Designing a nanobody against a translation elongation factor-like protein

The target was a translation elongation factor-like protein, or possibly one domain of it, from an unclassified Chloroflexota bacterium.

Target sequence: MEGYQYVGVVTHYFDRIGVAVILLNDVLYVDDWVLFYGPRTEFEQQVISMQMNHQGVDRGEPGDEIAIKVDEPVREGDEVYLLLDQQQ

The binder was a nanobody, numbered here sequentially along its chain rather than by an antibody scheme.

Starting sequence: EVQLVESGGGLVQAGGSLRLSCVASGITIEDSFLAWYRQPPGNERDWVATIRGERAYYADSVKGRFTVSRDNAKNTLYLQMNSLEPEDTATYYCWDSYNRIWGQGTLVTVSS

This is the structural model for those sequences.
Amino acid sequence: MEGYQYVGVVTHYFDRIGVAVILLNDVLYVDDWVLFYGPRTEFEQQVISMQMNHQGVDRGEPGDEIAIKVDEPVREGDEVYLLLDQQQ
Amino acid sequence: EVQLVESGGGLVQAGGSLRLSCVASGITIEDSFLAWYRQPPGNERDWVATIRGERAYYADSVKGRFTVSRDNAKNTLYLQMNSLEPEDTATYYCWDSYNRIWGQGTLVTVSS
Repeated sequence: MEGYQYVGVVTHYFDRIGVAVILLNDVLYVDDWVLFYGPRTEFEQQVISMQMNHQGVDRGEPGDEIAIKVDEPVREGDEVYLLLDQQQ
Repeated sequence: EVQLVESGGGLVQAGGSLRLSCVASGITIEDSFLAWYRQPPGNERDWVATIRGERAYYADSVKGRFTVSRDNAKNTLYLQMNSLEPEDTATYYCWDSYNRIWGQGTLVTVSS
């Protein structure tokens, strides 16, 4: 609950390749940990890579649509949260 | 106790418009993560729109036709639906992601 920051919403999911497209509301970096959270979705993962316009990028900005590989299936409308307390 | 109550559904002809309301209690809608979903007959619930702060997000199938908004004074979330098509026929639900609460739903039937 506490320690999460809303960063976006899943707008598309390509199940054959395990890729989610996220429309960002806040900045997100490669290596960040995120929570996917929706009516039937709840899991955390690290952002291993990020693509925008078929190009690898290191970060996404508010308003960008980015693609990331997801560890588990997601659905359109699932929310994406940044885990803030990852600096042990 | 958190409750969400949808209203405004009904029968409408294709091309028509309808405004749905979701009245919240037990939460302050301004601080909440609210969304509209819809369930076509015999199908799973599909995402329609999300409002977060001052930003709204839409499924491709409704973009440009539907507008989500809220009235903080009335603690109410709205969905303005324009240019309705038969494919928009569904029960529409309000969803609060933080508390994981659904409303009871309001039925929209779009006739051709």

The site spanned several target strands and adjoining loops. It offered nonpolar surface at Tyr6, Val9, Leu23, Tyr37, Pro39 and Tyr81, and polar or charged groups at Asn25, Arg40 and Glu79. Every structure and outcome below reflects how a predictive model saw the interface, and none was measured in a laboratory.

Trial 1. Aspartate in place of the binder's Tyr57, in CDR2, was predicted to be severely damaging. The tyrosine had rested on the target's Val9, Leu23 and Asn25 and hydrogen-bonded to Asn25. The variant could not be placed reliably, perhaps because a charged carboxylate was a poor partner for this largely nonpolar patch. The starting design remained the running best.

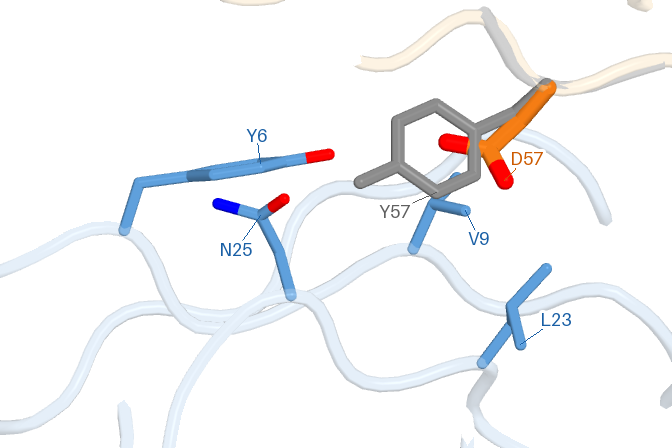
Aspartate (orange) in place of Tyr57 (gray), laid onto the earlier pose, with target Tyr6, Val9, Leu23 and Asn25 (blue). The close-ups each come from a single predicted structure, whose polar contacts are dashed; the description keeps to bonds found in a majority of the models.

Trial 2. Tryptophan in place of the binder's Tyr57 was also predicted to be very damaging. The larger ring touched the same target residues and reached Tyr6, but made no hydrogen bond to Asn25. Extra bulk apparently did not compensate, and tyrosine stayed.

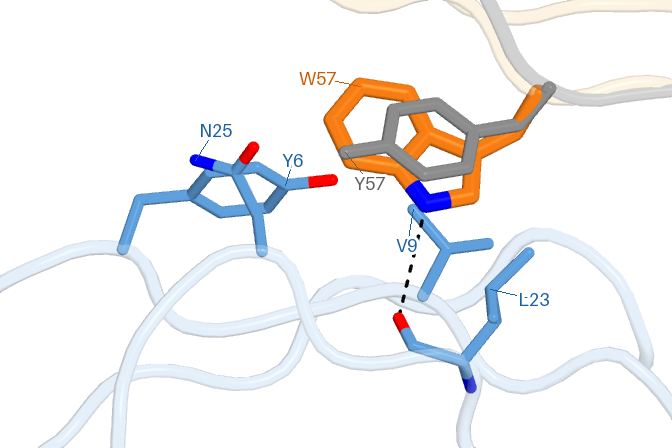
Tryptophan in place of Tyr57, with target Tyr6, Val9, Leu23 and Asn25.

Trial 3. In the binder's CDR3, asparagine in place of Ser97 was predicted to be advantageous. Serine had hydrogen-bonded to the target's Glu79. Asparagine kept that bond, lay against target Tyr37 and bonded to its backbone, so the longer amide probably helped by linking the two. Elsewhere, binder Arg52 gained a salt bridge with Glu79, while binder Phe33 lost contact with target Tyr6. This variant became the running best.

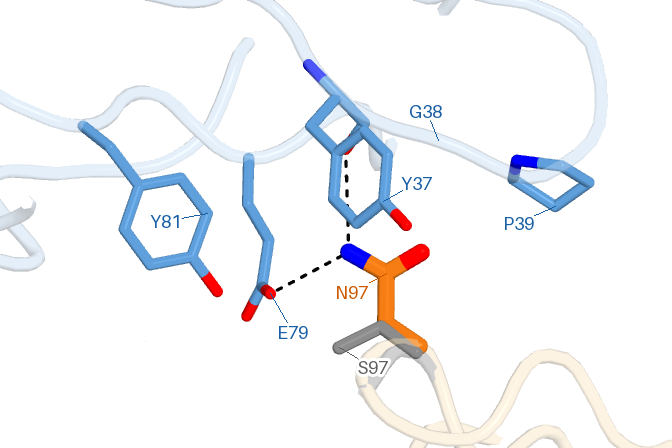
Asparagine in place of Ser97, with target Tyr37, Gly38, Pro39, Glu79 and Tyr81.

Trial 4. Isoleucine in place of the binder's Tyr98, also in CDR3, was predicted to be advantageous and was carried forward. Both side chains touched the target's Met1. A compact aliphatic group can sit well against methionine, but the unchanged contact left the gain unexplained.

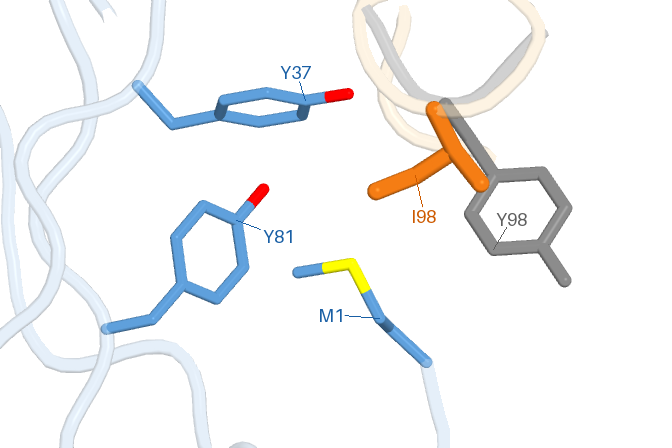
Isoleucine in place of Tyr98, with target Met1, Tyr37 and Tyr81.

Trial 5. The binder received valine in place of Phe33 (CDR1), arginine in place of Ala59 (CDR2), serine in place of Asn97 and valine in place of Ile98. The set was predicted to be highly damaging and was dropped. The nanobody docked differently: position 33 moved from the target's Tyr6 and Tyr81 to Leu23 and Gly63, and position 97 left Tyr37 and Glu79 for Asn25 and Pro62. Arg59 and Val98 only grazed the target. No single mutation could be blamed.

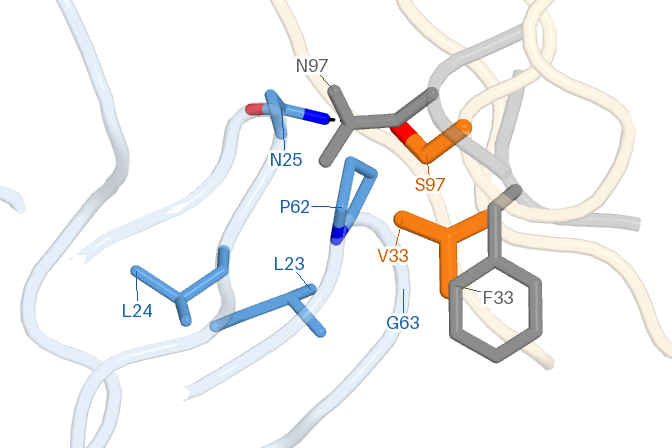
Serine in place of Asn97 and valine in place of Phe33, with the old binder laid onto the new pose near target Leu23, Asn25, Pro62 and Gly63.

Trial 6. Tryptophan in place of the binder's Tyr57, now tested alongside Asn97 and Ile98, was again predicted to be severely damaging. Tyrosine had covered the target's Val9 and Leu23 and bonded to Asn25, whereas the variant had no dependable binding mode. The CDR3 mutations had not rescued the larger ring, and it was discarded.

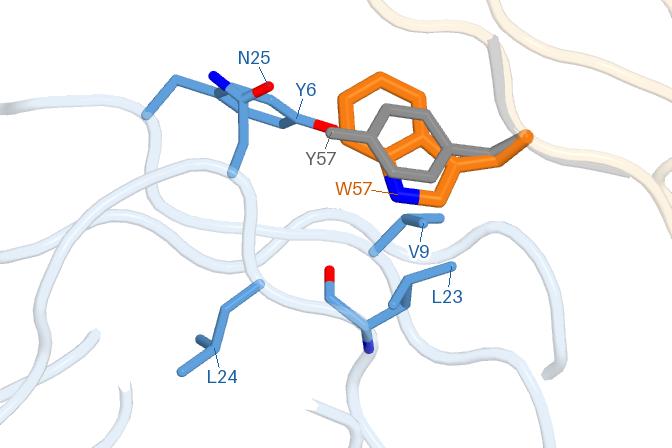
Tryptophan in place of Tyr57, laid onto the earlier pose, with target Tyr6, Val9, Leu23 and Asn25.

Trial 7. Isoleucine in place of Phe33, glutamine in place of Arg55 (CDR2), aspartate in place of Tyr57 and arginine in place of Asn97 were together predicted to be very damaging. The binder shifted to another surface, where Ile33 met target Tyr29 and Gln55 met target Arg59. The binder's Asp57 and Arg97 formed salt bridges with the target's Arg59 and Asp32, respectively. These charge pairs apparently could not replace the original interface, and the running best stood.

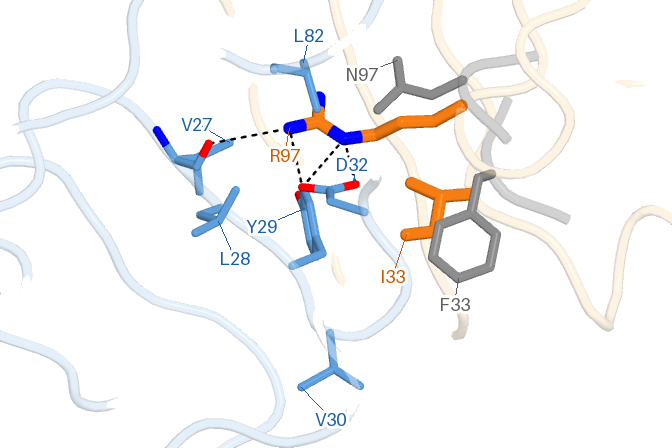
Arginine in place of Asn97 and isoleucine in place of Phe33, with the old binder laid onto the new pose near target Val27, Tyr29, Asp32 and Leu82.

Trial 8. On its own, isoleucine in place of the binder's Phe33 was predicted to be severely damaging. The phenyl ring had lain against the target's Tyr6 and Tyr81, and without it no trustworthy pose emerged. With the surrounding residues as they were, the ring seemed to help seat the binder, so it stayed.

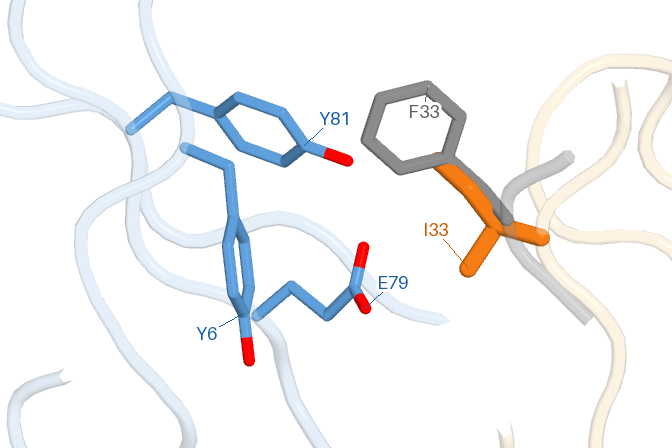
Isoleucine in place of Phe33, with target Tyr6, Glu79 and Tyr81.

Trial 9. Histidine in place of the binder's Arg55 was predicted to be tolerated, with no real change. Arginine had leaned on the target's Asn25, which histidine only brushed, suggesting that this contact contributed little. The running best kept arginine.

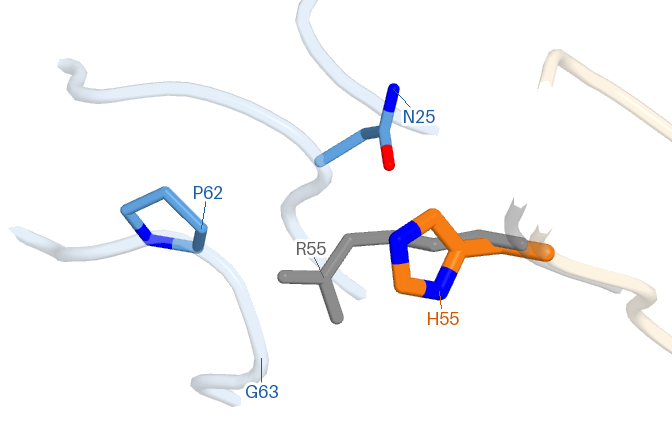
Histidine in place of Arg55, with target Asn25, Pro62 and Gly63.

Trial 10. A strongly damaging effect was predicted for leucine in place of the binder's Asn97. Leucine still touched the target's Tyr37 and Glu79 but could hydrogen-bond to neither, and binder Asp60 lost its bond to target His12. Since leucine and asparagine are similar in size, polarity was probably what mattered. Asparagine was retained.

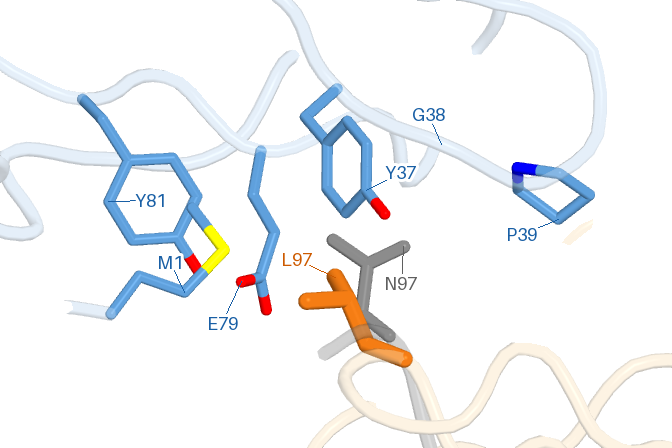
Leucine in place of Asn97, with target Tyr37, Gly38, Pro39, Glu79 and Tyr81.

Trial 11. Tyrosine in place of the binder's Phe33 was predicted to be very damaging. The ring lost the target's Tyr6 and Tyr81 without finding a stable partner, and the salt bridge from binder Arg52 to target Glu79 disappeared. The added hydroxyl may have been hard to accommodate, so an aromatic ring alone did not suffice. Phenylalanine stayed.

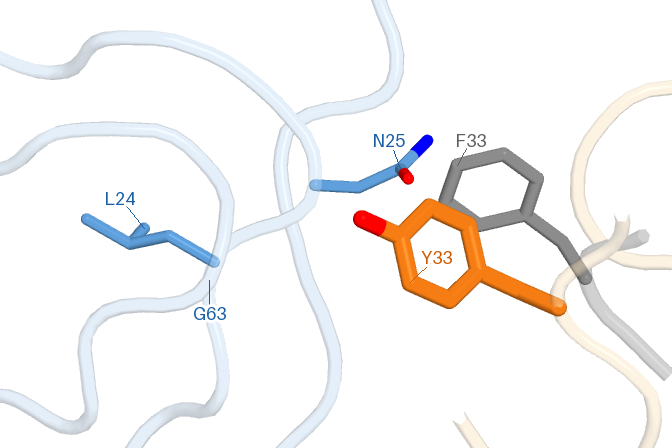
Tyrosine in place of Phe33, with the old binder laid onto the new pose near target Leu24, Asn25 and Gly63.

Trial 12. The binder took leucine in place of Phe33, glutamate in place of Gly53 (CDR2), serine in place of Asn97 and tyrosine in place of Ile98. This combination was predicted to be highly damaging and was set aside. Leu33 kept target Tyr6 but traded Tyr81 for Glu79, and Ser97 held Glu79 but not Tyr37. Glu53 and Tyr98 made no lasting contact, and binder Arg52 lost its salt bridge. Undoing both earlier CDR3 gains probably contributed, though the effects could not be separated.

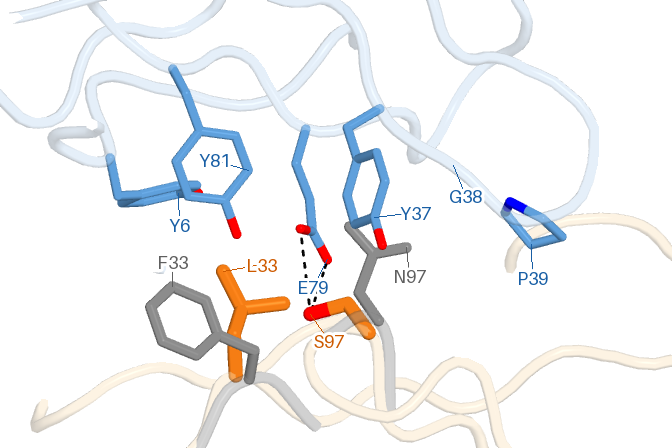
Serine in place of Asn97 and leucine in place of Phe33, with target Tyr6, Tyr37, Glu79 and Tyr81.

Trial 13. Arginine in place of Phe33, aspartate in place of Glu54 (CDR2), serine in place of Asn97 and tyrosine in place of Ile98 were jointly predicted to be severely damaging. The binder had no reliable placement, so new contacts could not be read. The set reversed both CDR3 gains and put a charge where a ring had met target Tyr6 and Tyr81, and either could have hurt. None of it was kept.

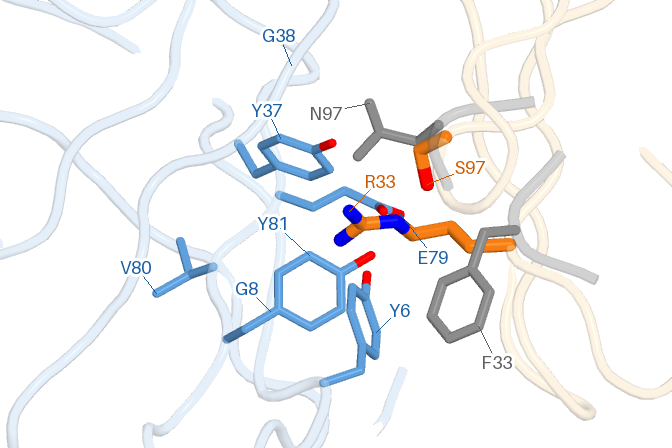
Arginine in place of Phe33 and serine in place of Asn97, laid onto the earlier pose, with target Tyr6, Tyr37, Glu79 and Tyr81.

Trial 14. Alanine in place of the binder's Arg55 was predicted to be tolerated, leaving the design about level. Only a faint contact with the target's Asn25 remained, so neither the length nor the charge of arginine seemed necessary. The running best was unchanged.

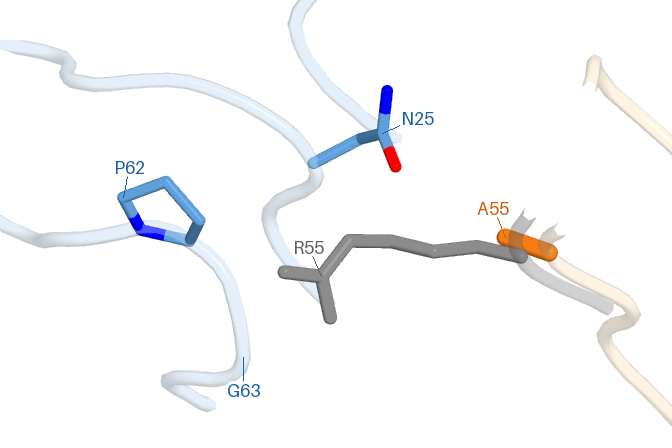
Alanine in place of Arg55, with target Asn25, Pro62 and Gly63.

Trial 15. Lysine in place of the binder's Arg55 was likewise predicted to be tolerated, without gain or loss. It kept the positive charge but only skimmed the target's Asn25 and Pro62, consistent with a permissive position at the rim. It was not adopted.

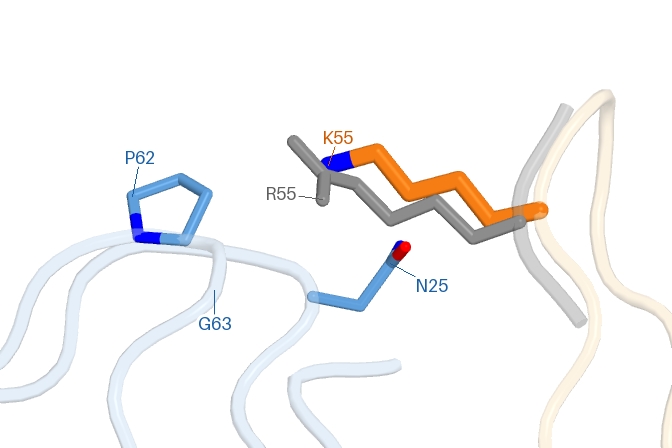
Lysine in place of Arg55, with target Asn25, Pro62 and Gly63.

Trial 16. The binder received isoleucine in place of Phe33, methionine in place of Arg52 (CDR2), histidine in place of Arg55 and glycine in place of Tyr57. The set was predicted to be advantageous and became the running best. Arg52 had touched target Tyr6 and paired with Glu79; Met52 gave up the salt bridge and spread across Tyr6, Gly8, Val9, Leu23 and Asn25. Gly57 only grazed Leu23, Ile33 kept Tyr6, and His55 met Asn25 and Gly63. In CDR3, Asn97 added packing against target Glu79, and Ile98 reached target Tyr81.

Methionine appeared to take over the patch that Tyr57 had covered, with glycine perhaps making room. That rearrangement might explain why Ile33, damaging alone, was acceptable here, but the gain could be credited only to the whole set.

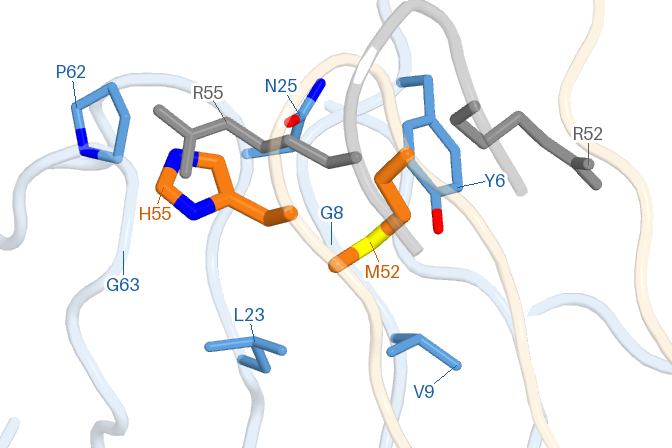
Methionine in place of Arg52 and histidine in place of Arg55, with target Tyr6, Gly8, Val9, Leu23, Asn25 and Gly63.

Trial 17. Proline in place of the binder's Gly53 was predicted to be tolerated, with little net effect. Both residues made only glancing contact with target Asn25. Binder Arg45 gained a backbone hydrogen bond with target Arg40, while Met52 lost target Gly8 and Ile98 lost target Met1. These shifts may have cancelled, and glycine stayed.

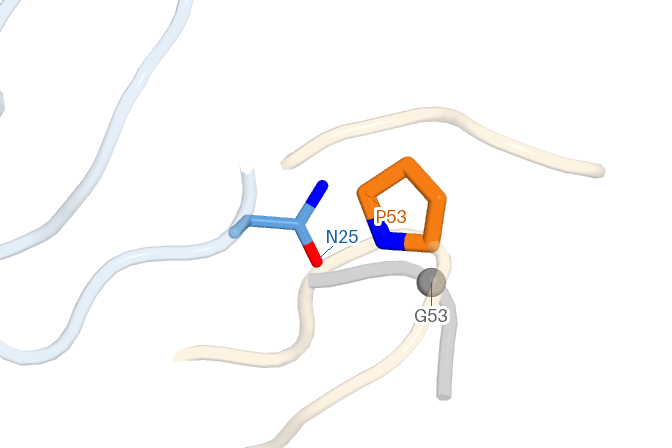
Proline in place of Gly53, with target Asn25.

The best design overall came from trial 16 and differed from the start by Ile33, Met52, His55, Gly57, Asn97 and Ile98. It was predicted to be far better than the starting design, with a confidently modelled interface.

Final sequence: EVQLVESGGGLVQAGGSLRLSCVASGITIEDSILAWYRQPPGNERDWVATIMGEHAGYADSVKGRFTVSRDNAKNTLYLQMNSLEPEDTATYYCWDNINRIWGQGTLVTVSS

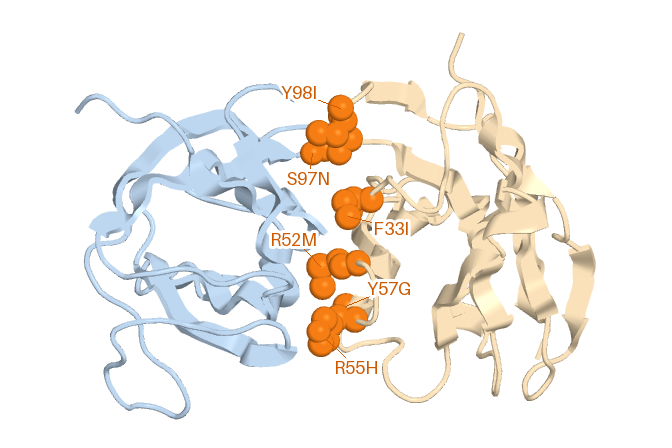
The final complex, with the target pale blue, the binder pale orange and the side chains that differ from the start as orange spheres.

The predictions favored nonpolar cover over the target's Tyr6, Val9 and Leu23. Binder Phe33 and Tyr57 supplied it with Arg52 alongside, but the preferred arrangement combined Ile33, Met52, His55 and Gly57. In CDR3, they favored asparagine at 97, bonding to target Glu79 and the Tyr37 backbone, and isoleucine at 98, against target Met1 and Tyr81. Binder position 55 accepted varied side chains, and 53 accepted proline.

Unmutated binder residues completed the modelled interface, though their importance was not tested. Tyr37, Trp95 and Trp102 gathered on target Pro39, and Arg100 bonded to the backbone of target Gly38 and Pro39. Trp47 covered target Val9, Thr11, Glu76 and Gly77, while Glu44 paired with target Arg40.

The predictions argued against aspartate or tryptophan at binder position 57, leucine at 97, and replacing Phe33 with isoleucine or tyrosine while its neighbors stayed unchanged.